The site on this CHAP domain-containing protein from Bifidobacterium longum poses a mixed chemical problem: aromatic and aliphatic side chains lie among charged and polar groups, and a binder has to accommodate both. The candidate is a 93-residue minibinder. All structures and binding effects described here are computed, not measured.

Target sequence: GGAAPPEAAIARIGRRAKARLPRAFIRPVRALAGGIGGAVITVRRALAAGQCTYWAYERRRQMGIGTPSYLGNGGFWWRSAPAYGLRVDHTPQVGAALSFLPGQDGADGTYGHVAVVEAVYGDGTFQISEMNWGGPWNMHYRTLTNLGQYWFVH

Starting binder: DDFDFDIDDPSFFNYNENPDNPDDENNKAMAELFKAFFQGTVSEESIRKIDQLMRKFRRRLRSPGLSDPQKISIRMKLRALAILKRAIRQILA

Structure prediction before any mutation:
């Protein structure tokens, strides 16, 4: 799932995400070759497609729903999204992004997680799709029961 | 185009096995290829592995019964692999 810094750090979330590759990922053996800086940036962006936040953005886009690209870590979309005009509430709707608080339902304890609602059923349950559940590139489904405990970003 | 996310998430680089996921082996192989790129350990073998993996994902995409999210995820992986392959070619040239 997406990384989830402390609640008060929305502006820092953006800067941190771009600056925080582990040292092993910033210094490839080929860095001395001079011309690979653009390739590293491009591959870094391609690697990001395995993250829950990118999945939520892309899946919603394909559903015709716009999502700002600067919402930060998945566990904080519920808080960052209203500044960009998105409605946030506790009601699942197809296309909504479920922002899992850090530690909620197995989400990362620091970064939280974010998923997309794929179906809403008449019995109080709903289905989500998610990426990076159990590792990068791992697309996964869950069916959850809504008891009012979840934040949905529309 | 600039997507703001935290790529220092430990799960991003520490792939855990998920034996109940039919794509688990392919996802693991993909994660290892990206890891090798940033560690500077790619080679012509990496190109062959990427080609093999892309063929597996293309075959998977033709499978009946895939949901829209499943199709989208596979297309995203194919795009990511194509980008990685091009970058590795630049390094090896």
């Amino acid at each position: 799932g997406g990384a989830a810094p402390p609640e008060a750090a929305i502006a820092r979330i953006g800067r941190r995400a771009k600056a925080r590759l582990p040292r092993a990922f910033i210094r490839p053996v080929r860095a001395l070759a001079g011309g690979i800086g653009g390739a590293v940036i491009t591959v870094r962006r391609a690697l990001a497609a395995g993250q829950c936040t990118y999945w939520a953005y892309e899946r919603r886009r394909q559903m015709g729903i716009g999502t700002p690209s600067y919402l930060g870590n998945g566990g904080f979309w519920w808080r960052s999204a209203p500044a960009y005009g998105l409605r946030v509430d506790h009601t699942p709707q197809v296309g909504a992004a479920l922002s899992f608080l850090p530690g909620q339902d197995g989400a990362d304890g620091t970064y939280g997680h974010v998923a997309v609602v794929e179906a809403v059923y008449g019995d109080g349950t709903f289905q989500i799709s998610e990426m990076n559940w159990g590792g990068p590139w791992n697309m996964h489904y869950r069916t959850l029961t809504n008891l009012g405990q979840y934040w949905f970003v529309h | 185009d600039d997507f703001d996310f935290d790529i220092d998430d430990p799960s991003f680089f520490n792939y855990n096995e998920n034996p109940d996921n039919p794509d688990d082996e392919n996802n693991k192989a993909m994660a290892e290829l990206f890891k090798a790129f940033f560690q500077g350990t790619v080679s012509e073998e990496s190109i062959r592995k990427i080609d093999q993996l892309m063929r597996k994902f293309r075959r998977r995409l033709r499978s009946p019964g895939l949901s829209d999210p499943q199709k989208i995820s596979i297309r995203m992986k194919l795009r990511a692999l194509a980008i990685l392959k091009r970058a590795i070619r630049q390094i090896l040239a």

Each variant is built on and compared with the baseline, the best design so far. Replaced residues always belong to the binder, and the partners they touch belong to the target.

## Variant 1

Ile7Pro and Asp9Gln alter the N-terminal loop, and Asp68Glu alters helix 3. Ile7 rests on target Arg44, Asp9 lies against Tyr111 near Asp108, and Asp68 grazes Arg59.

The modelled interaction gets stronger, making this the baseline. The binder shifts, Pro7 has no steady partner, Gln9 brushes Gln51, Asn73 and Tyr111, and Glu68 still grazes Arg59. Relief of charge repulsion with Asp108 may contribute.

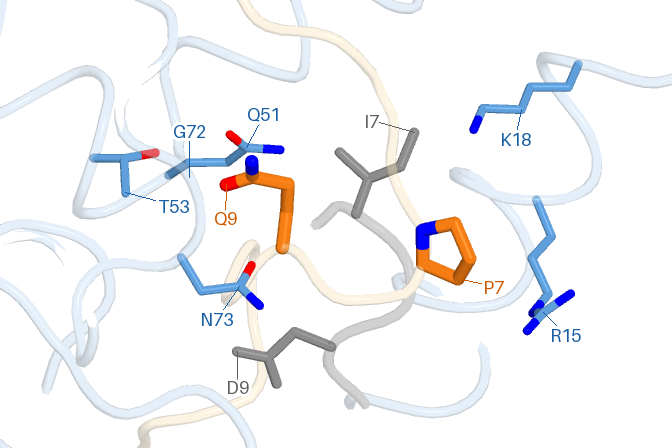
Asp9Gln and Ile7Pro near target Gln51, Thr53 and Asn73 (blue), with old side chains (gray) overlaid on the new pose and its side chains (orange). In every panel, a dashed line is a polar contact in that particular model; the text goes by what most predictions agree on, which may be fewer bonds.

## Variant 2

Ala31Asn in helix 1 comes with Ile91Met in helix 3. Ala31 touches target Pro136, and Ile91 touches Phe25.

The pair is computed to be unfavorable and is dropped. Asn31 keeps Pro136, while Met91 only skims Ile36. A polar amide against proline or the lost Phe25 contact could be responsible.

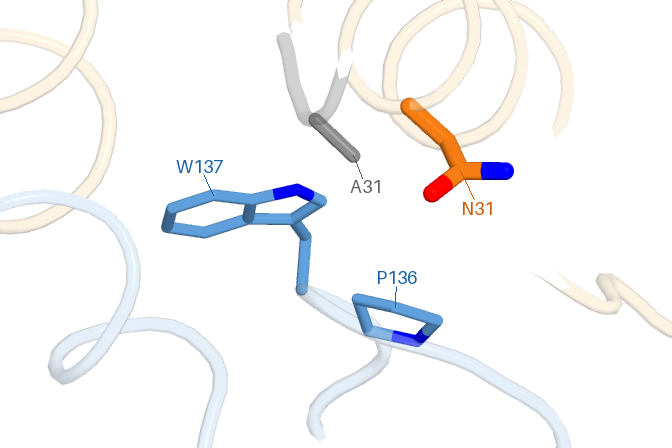
Ala31Asn beside target Pro136 and Trp137.

## Variant 3

Phe13Pro changes a loop residue with no steady partner. Ile72Leu changes a helix 3 residue lying against target Trp55, Arg59 and Gln62.

By the model, this variant is more likely to bind, and it becomes the baseline. Leu72 keeps those partners and adds Glu58, Pro13 grazes Gly106, and binder Phe5 gains Gln51 and Thr53. Leucine may fit better, or proline may reposition the loop.

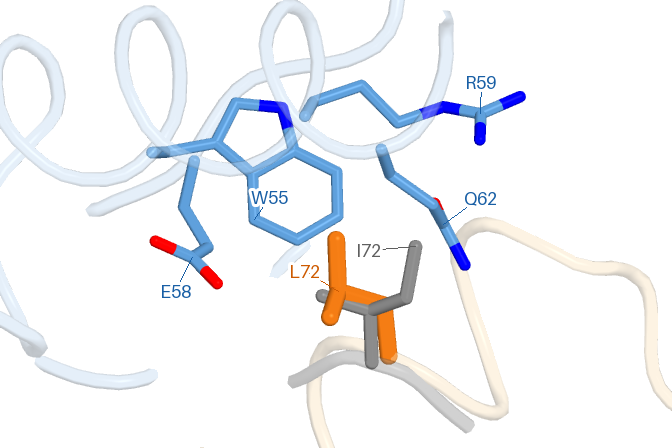
Ile72Leu among target Trp55, Glu58, Arg59 and Gln62.

## Variant 4

The replacements are Pro7Phe and Ser73Val. Pro7 now touches target Ala48 and hydrogen-bonds through its backbone to Gln51. Ser73, in helix 3, meets Trp55 and Met139.

The modelled interaction weakens, so the baseline stands. Phe7 adds Arg44, and Val73 trades Trp55 for Met131. The loop may miss proline's rigidity, or branched valine may fit poorly beside Trp55.

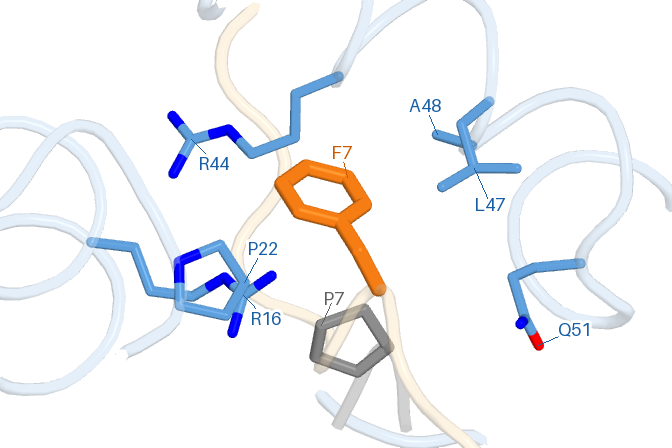
Pro7Phe near target Arg44, Ala48 and Gln51.

## Variant 5

Asp6Asn joins Met76Ile and Ala80Phe. Loop residue Asp6 hydrogen-bonds to target Asn73 and Tyr111. In helix 3, Met76 contacts Ala49, Tyr54, Trp55 and Glu58, and Ala80 touches Trp137.

Predicted to be harmful, the set is discarded. Asn6 loses both hydrogen bonds, Ile76 loses Ala49, and Phe80 spreads onto Ala46, Ala49 and Tyr54. The ring's added contact apparently fails to offset the losses.

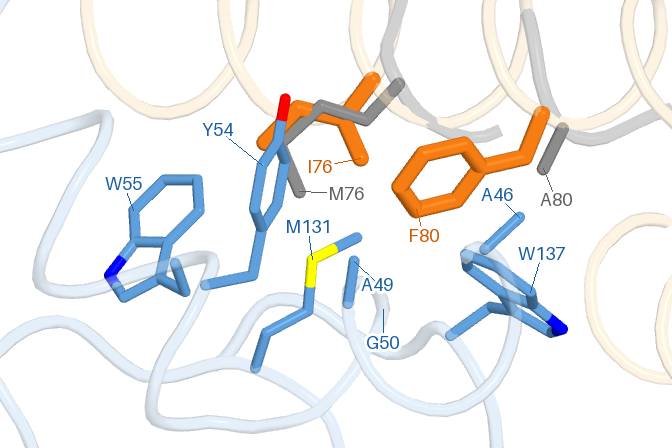
Met76Ile and Ala80Phe near target Ala49, Tyr54, Trp55 and Trp137.

## Variant 6

This variant combines Asp1His, Ala31Trp and Phe37Gly. Asp1 hydrogen-bonds to target Tyr57. In helix 1, Ala31 grazes Pro136 and Trp137, and Phe37 covers Ile10, Ala39 and Val43.

The modelled interaction gets much weaker, and nothing is kept. His1 has no steady partner, Trp31 rests on Pro136, and Gly37 scarcely reaches Val43. Glycine probably costs both hydrophobic contact and helix stability, though its effect is not isolated.

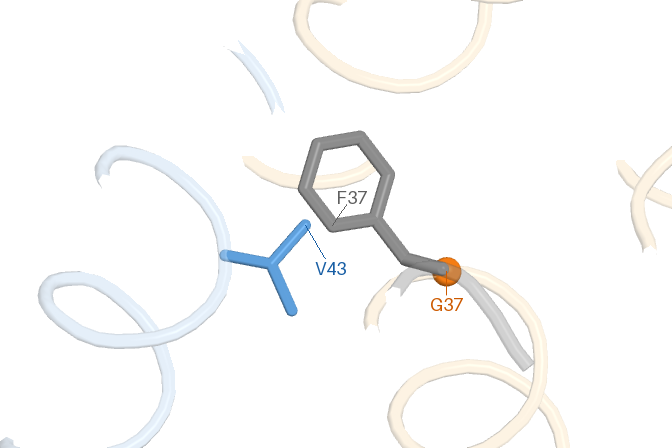
Phe37Gly beside target Val43, with the old binder overlaid on the new pose.

## Variant 7

Asn27Gln and Phe34Gln both lie in helix 1. Asn27 hydrogen-bonds to target Asn138 and the Trp137 backbone, while Phe34 nestles among Val43, Ala46, Leu47 and Trp137.

The model rates this variant less likely to bind, and it is set aside. Gln27 loses both hydrogen bonds, and Gln34 retains only Leu47. Glutamine may be too long for the first position and too polar for the second.

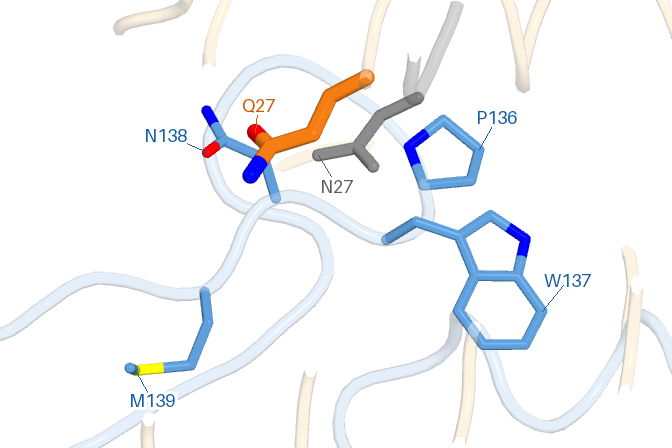
Asn27Gln beside target Trp137 and Asn138.

## Variant 8

Asp4Tyr, Phe38Tyr and Pro69Gln come together. Loop residue Asp4 touches target Tyr70 and hydrogen-bonds to the Gly72 backbone. Phe38 (helix 1) contacts Pro6, Val43, Arg44 and Leu47, and Pro69 (helix 3) contacts Trp55, Arg59, Met139 and Tyr141.

The combination is computed to be strongly unfavorable and is rejected. Tyr4 loses the hydrogen bond, Tyr38 keeps most partners, and Gln69 holds only Tyr141. Losing proline's compact fit is one plausible cause.

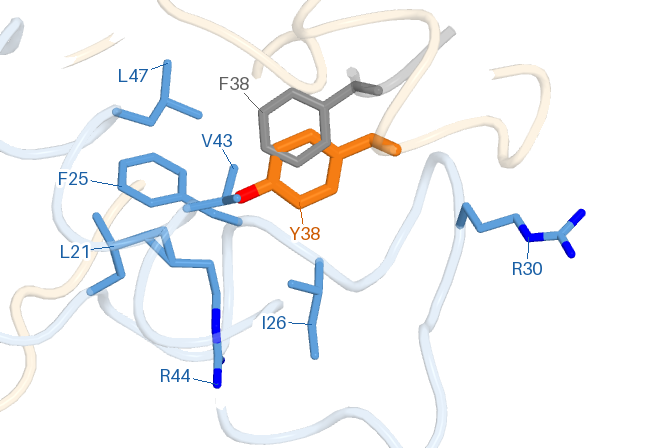
Phe38Tyr near target Val43, Arg44 and Leu47.

## Variant 9

Here the replacements are Met30Thr, Pro69Leu and Lys77Tyr. Met30 (helix 1) and Lys77 (helix 3) both touch target Trp137, while Pro69 bridges Trp55, Arg59, Met139 and Tyr141.

Predicted binding weakens, leaving the baseline in place. Thr30 keeps Trp137 and Tyr77 adds Pro136 and Asn138, but Leu69 leaves Trp55 and Arg59 while gaining His140. A larger residue at 69 may unseat this end of the helix.

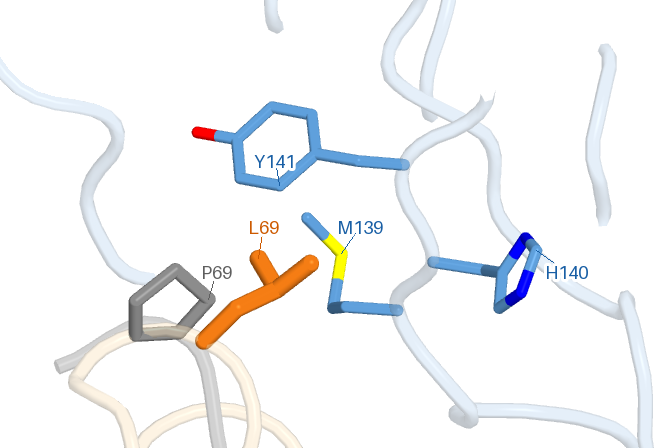
Pro69Leu near target Met139, His140 and Tyr141, with the old binder overlaid.

## Variant 10

Pro10Val accompanies Met30Phe and Ala80Phe. Loop residue Pro10 touches target Asp108 and Tyr111, with a backbone hydrogen bond to Asn132. Met30 and Ala80 both meet Trp137.

The design is far less likely to bind, by the model, and is dropped. Val10 moves to Leu47, both phenylalanines touch Trp137, and Phe80 adds Val43 and Ala46. A released loop or crowding around Trp137 could explain this.

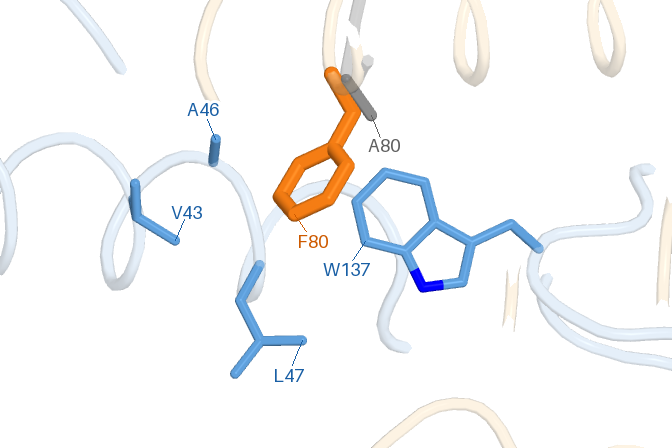
Ala80Phe near target Val43, Ala46 and Trp137, with the old binder overlaid.

## Variant 11

Val42Ser changes a loop residue touching target Ile13. Ile83Val and Ala87Pro change helix 3, where Ile83 meets Thr42 and Ala46, and Ala87 grazes Ala39 and Val43.

The set is predicted to be roughly harmless, with no clear gain, so the baseline stays. Ser42 loses contact, Val83 keeps both partners, and Pro87 settles on Ala39. This part of the interface seems tolerant.

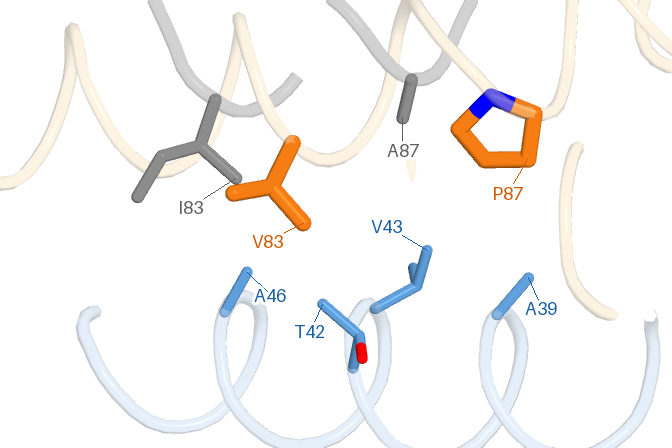
Ile83Val and Ala87Pro beside target Ala39, Thr42, Val43 and Ala46.

## Variant 12

Asp1His and Asp2Ser are paired with Pro69Tyr. Asp1 hydrogen-bonds to target Tyr57, and Asp2 makes a salt bridge to Arg45 and a backbone hydrogen bond to Ser69. Binder Pro69 sits against Trp55, Arg59, Met139 and Tyr141.

The computed effect is unfavorable, and none is retained. His1 and Ser2 lose those polar bonds. Tyr69 reaches Ala19 but, like glutamine and leucine, gives up Trp55 and Arg59, again suggesting limited room.

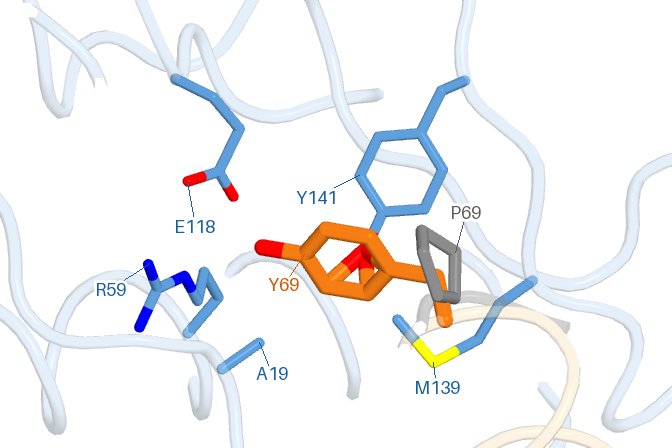
Pro69Tyr near target Arg59, Met139 and Tyr141, with the old binder overlaid.

## Variant 13

This variant carries Gln9Lys, Leu72Lys and Gln90Asn. Gln9 hydrogen-bonds to target Gln51 and Asn73 and touches Tyr111. Leu72 contacts Trp55, Glu58, Arg59 and Gln62, and Gln90, late in helix 3, skims Gly35 and Ala39.

The replacements are predicted to be very harmful and are discarded. Lys9 and Asn90 have no steady partners, and Lys72 touches only Met139. A positive charge probably suits the space beside Trp55 and Arg59 poorly, and the lost loop bonds may matter too.

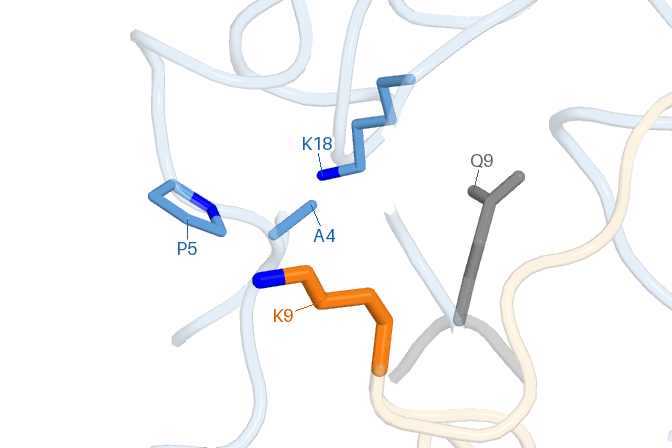
Gln9Lys with target Ala4, Pro5 and Lys18, and the old binder overlaid.

## Variant 14

Asp1Asn, Phe5His and Phe34Leu are combined. Asp1 bonds to target Tyr57, and loop residue Phe5 contacts Ala48, Gln51, Thr53, Tyr54 and Asn73. Phe34 meets Val43, Ala46, Leu47 and Trp137.

The modelled interaction gets weaker, and the baseline holds. Asn1 detaches, His5 keeps only Thr53, now with a hydrogen bond, and Leu34 loses Val43 and Ala46. Reduced nonpolar coverage is a likely cost.

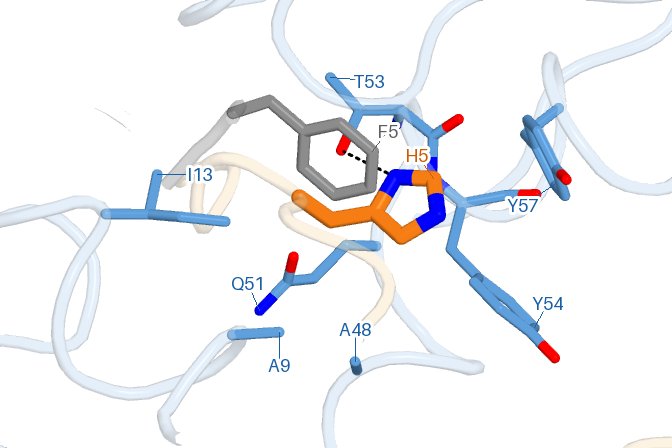
Phe5His near target Ala48, Gln51, Thr53 and Tyr54.

## Variant 15

Pro7Ile and Gln9Asp restore starting residues, alongside Asn26Thr in helix 1. Pro7 contacts target Ala48 and Gln51, Gln9 engages Gln51, Asn73 and Tyr111, and Asn26 has no steady partner.

By the model, binding becomes less likely, so these are not kept. Ile7 touches Arg44 and Ala48, Asp9 makes only glancing contacts, and Thr26 stays unengaged. The lost hydrogen bonds to Gln51 and Asn73 may account for the decline.

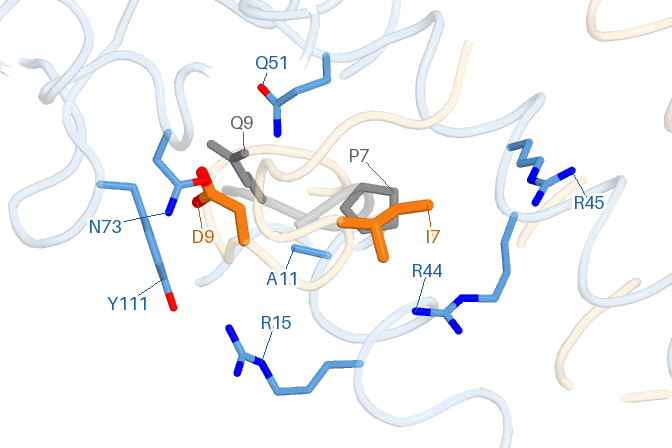
Gln9Asp and Pro7Ile near target Arg44, Gln51, Asn73 and Tyr111, with the old binder overlaid.

## Variant 16

Phe12Pro and Tyr15Phe in the loop join Met76Ile. Phe12 contacts target Gly106, Ala107, His113, Trp133 and Arg142, and shares a backbone hydrogen bond with Asn132. Tyr15 touches Trp133, and Met76 meets Ala49, Tyr54, Trp55 and Glu58.

The set is predicted to be helpful and is carried forward. Pro12 and Phe15 touch the target only lightly, and Ile76 keeps every partner but Glu58. These sparser contacts do not explain the gain. Met76Ile also appears in the unfavorable variant 5, so its own effect is unresolved.

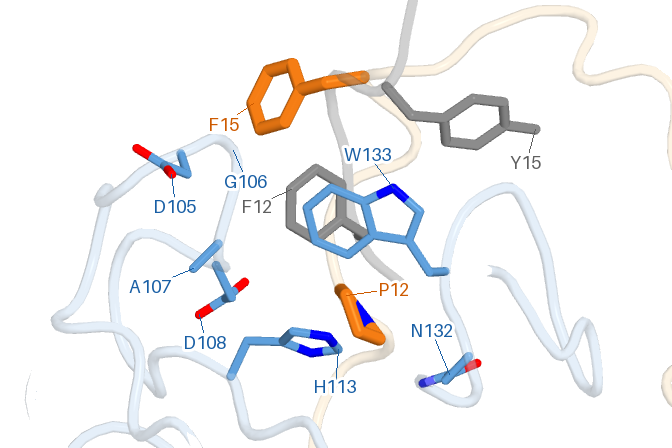
Phe12Pro and Tyr15Phe near target Gly106, His113, Asn132 and Trp133.

## What the predictions favor

Variant 16 is the best design, with a confidently modelled interface and a much stronger predicted interaction than the start. It carries Ile7Pro, Asp9Gln, Phe12Pro, Phe13Pro, Tyr15Phe, Asp68Glu, Ile72Leu and Met76Ile.

Final binder: DDFDFDPDQPSPPNFNENPDNPDDENNKAMAELFKAFFQGTVSEESIRKIDQLMRKFRRRLRSPGLSEPQKLSIRIKLRALAILKRAIRQILA

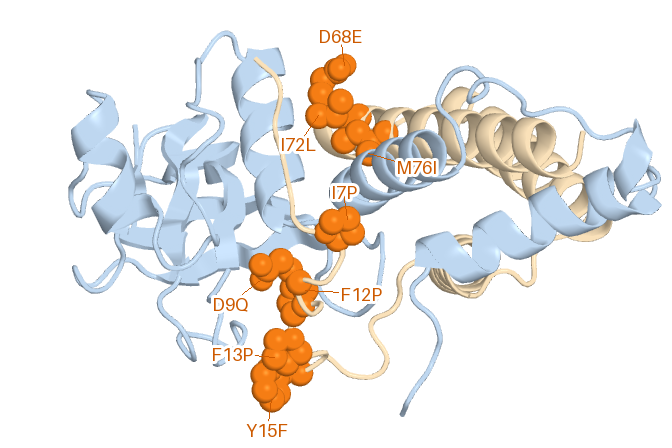
The final complex, with the target pale blue, the binder pale orange and side chains that differ from the start as orange spheres.

Because replacements always come in groups, preferences at single positions are inferences. In binder helix 1, the predictions favor phenylalanines at 34, 37 and 38 over the hydrophobic patch around target Val43 and Leu47, and a short amide at 27 to bond with Trp137 and Asn138. In helix 3 they favor proline at 69, leucine at 72 and a nonpolar side chain at 76 around target Trp55, with small alanine at 80 beside Trp137. In the binder's loop they favor phenylalanine at 5, neutral glutamine at 9, and prolines at 7, 10, 12 and 13, which may limit flexibility.

The binder changes to avoid, by the model, are charge at 9 or 72, extra bulk at 69 or 80, and loss of phenylalanine at 5, 34 or 37.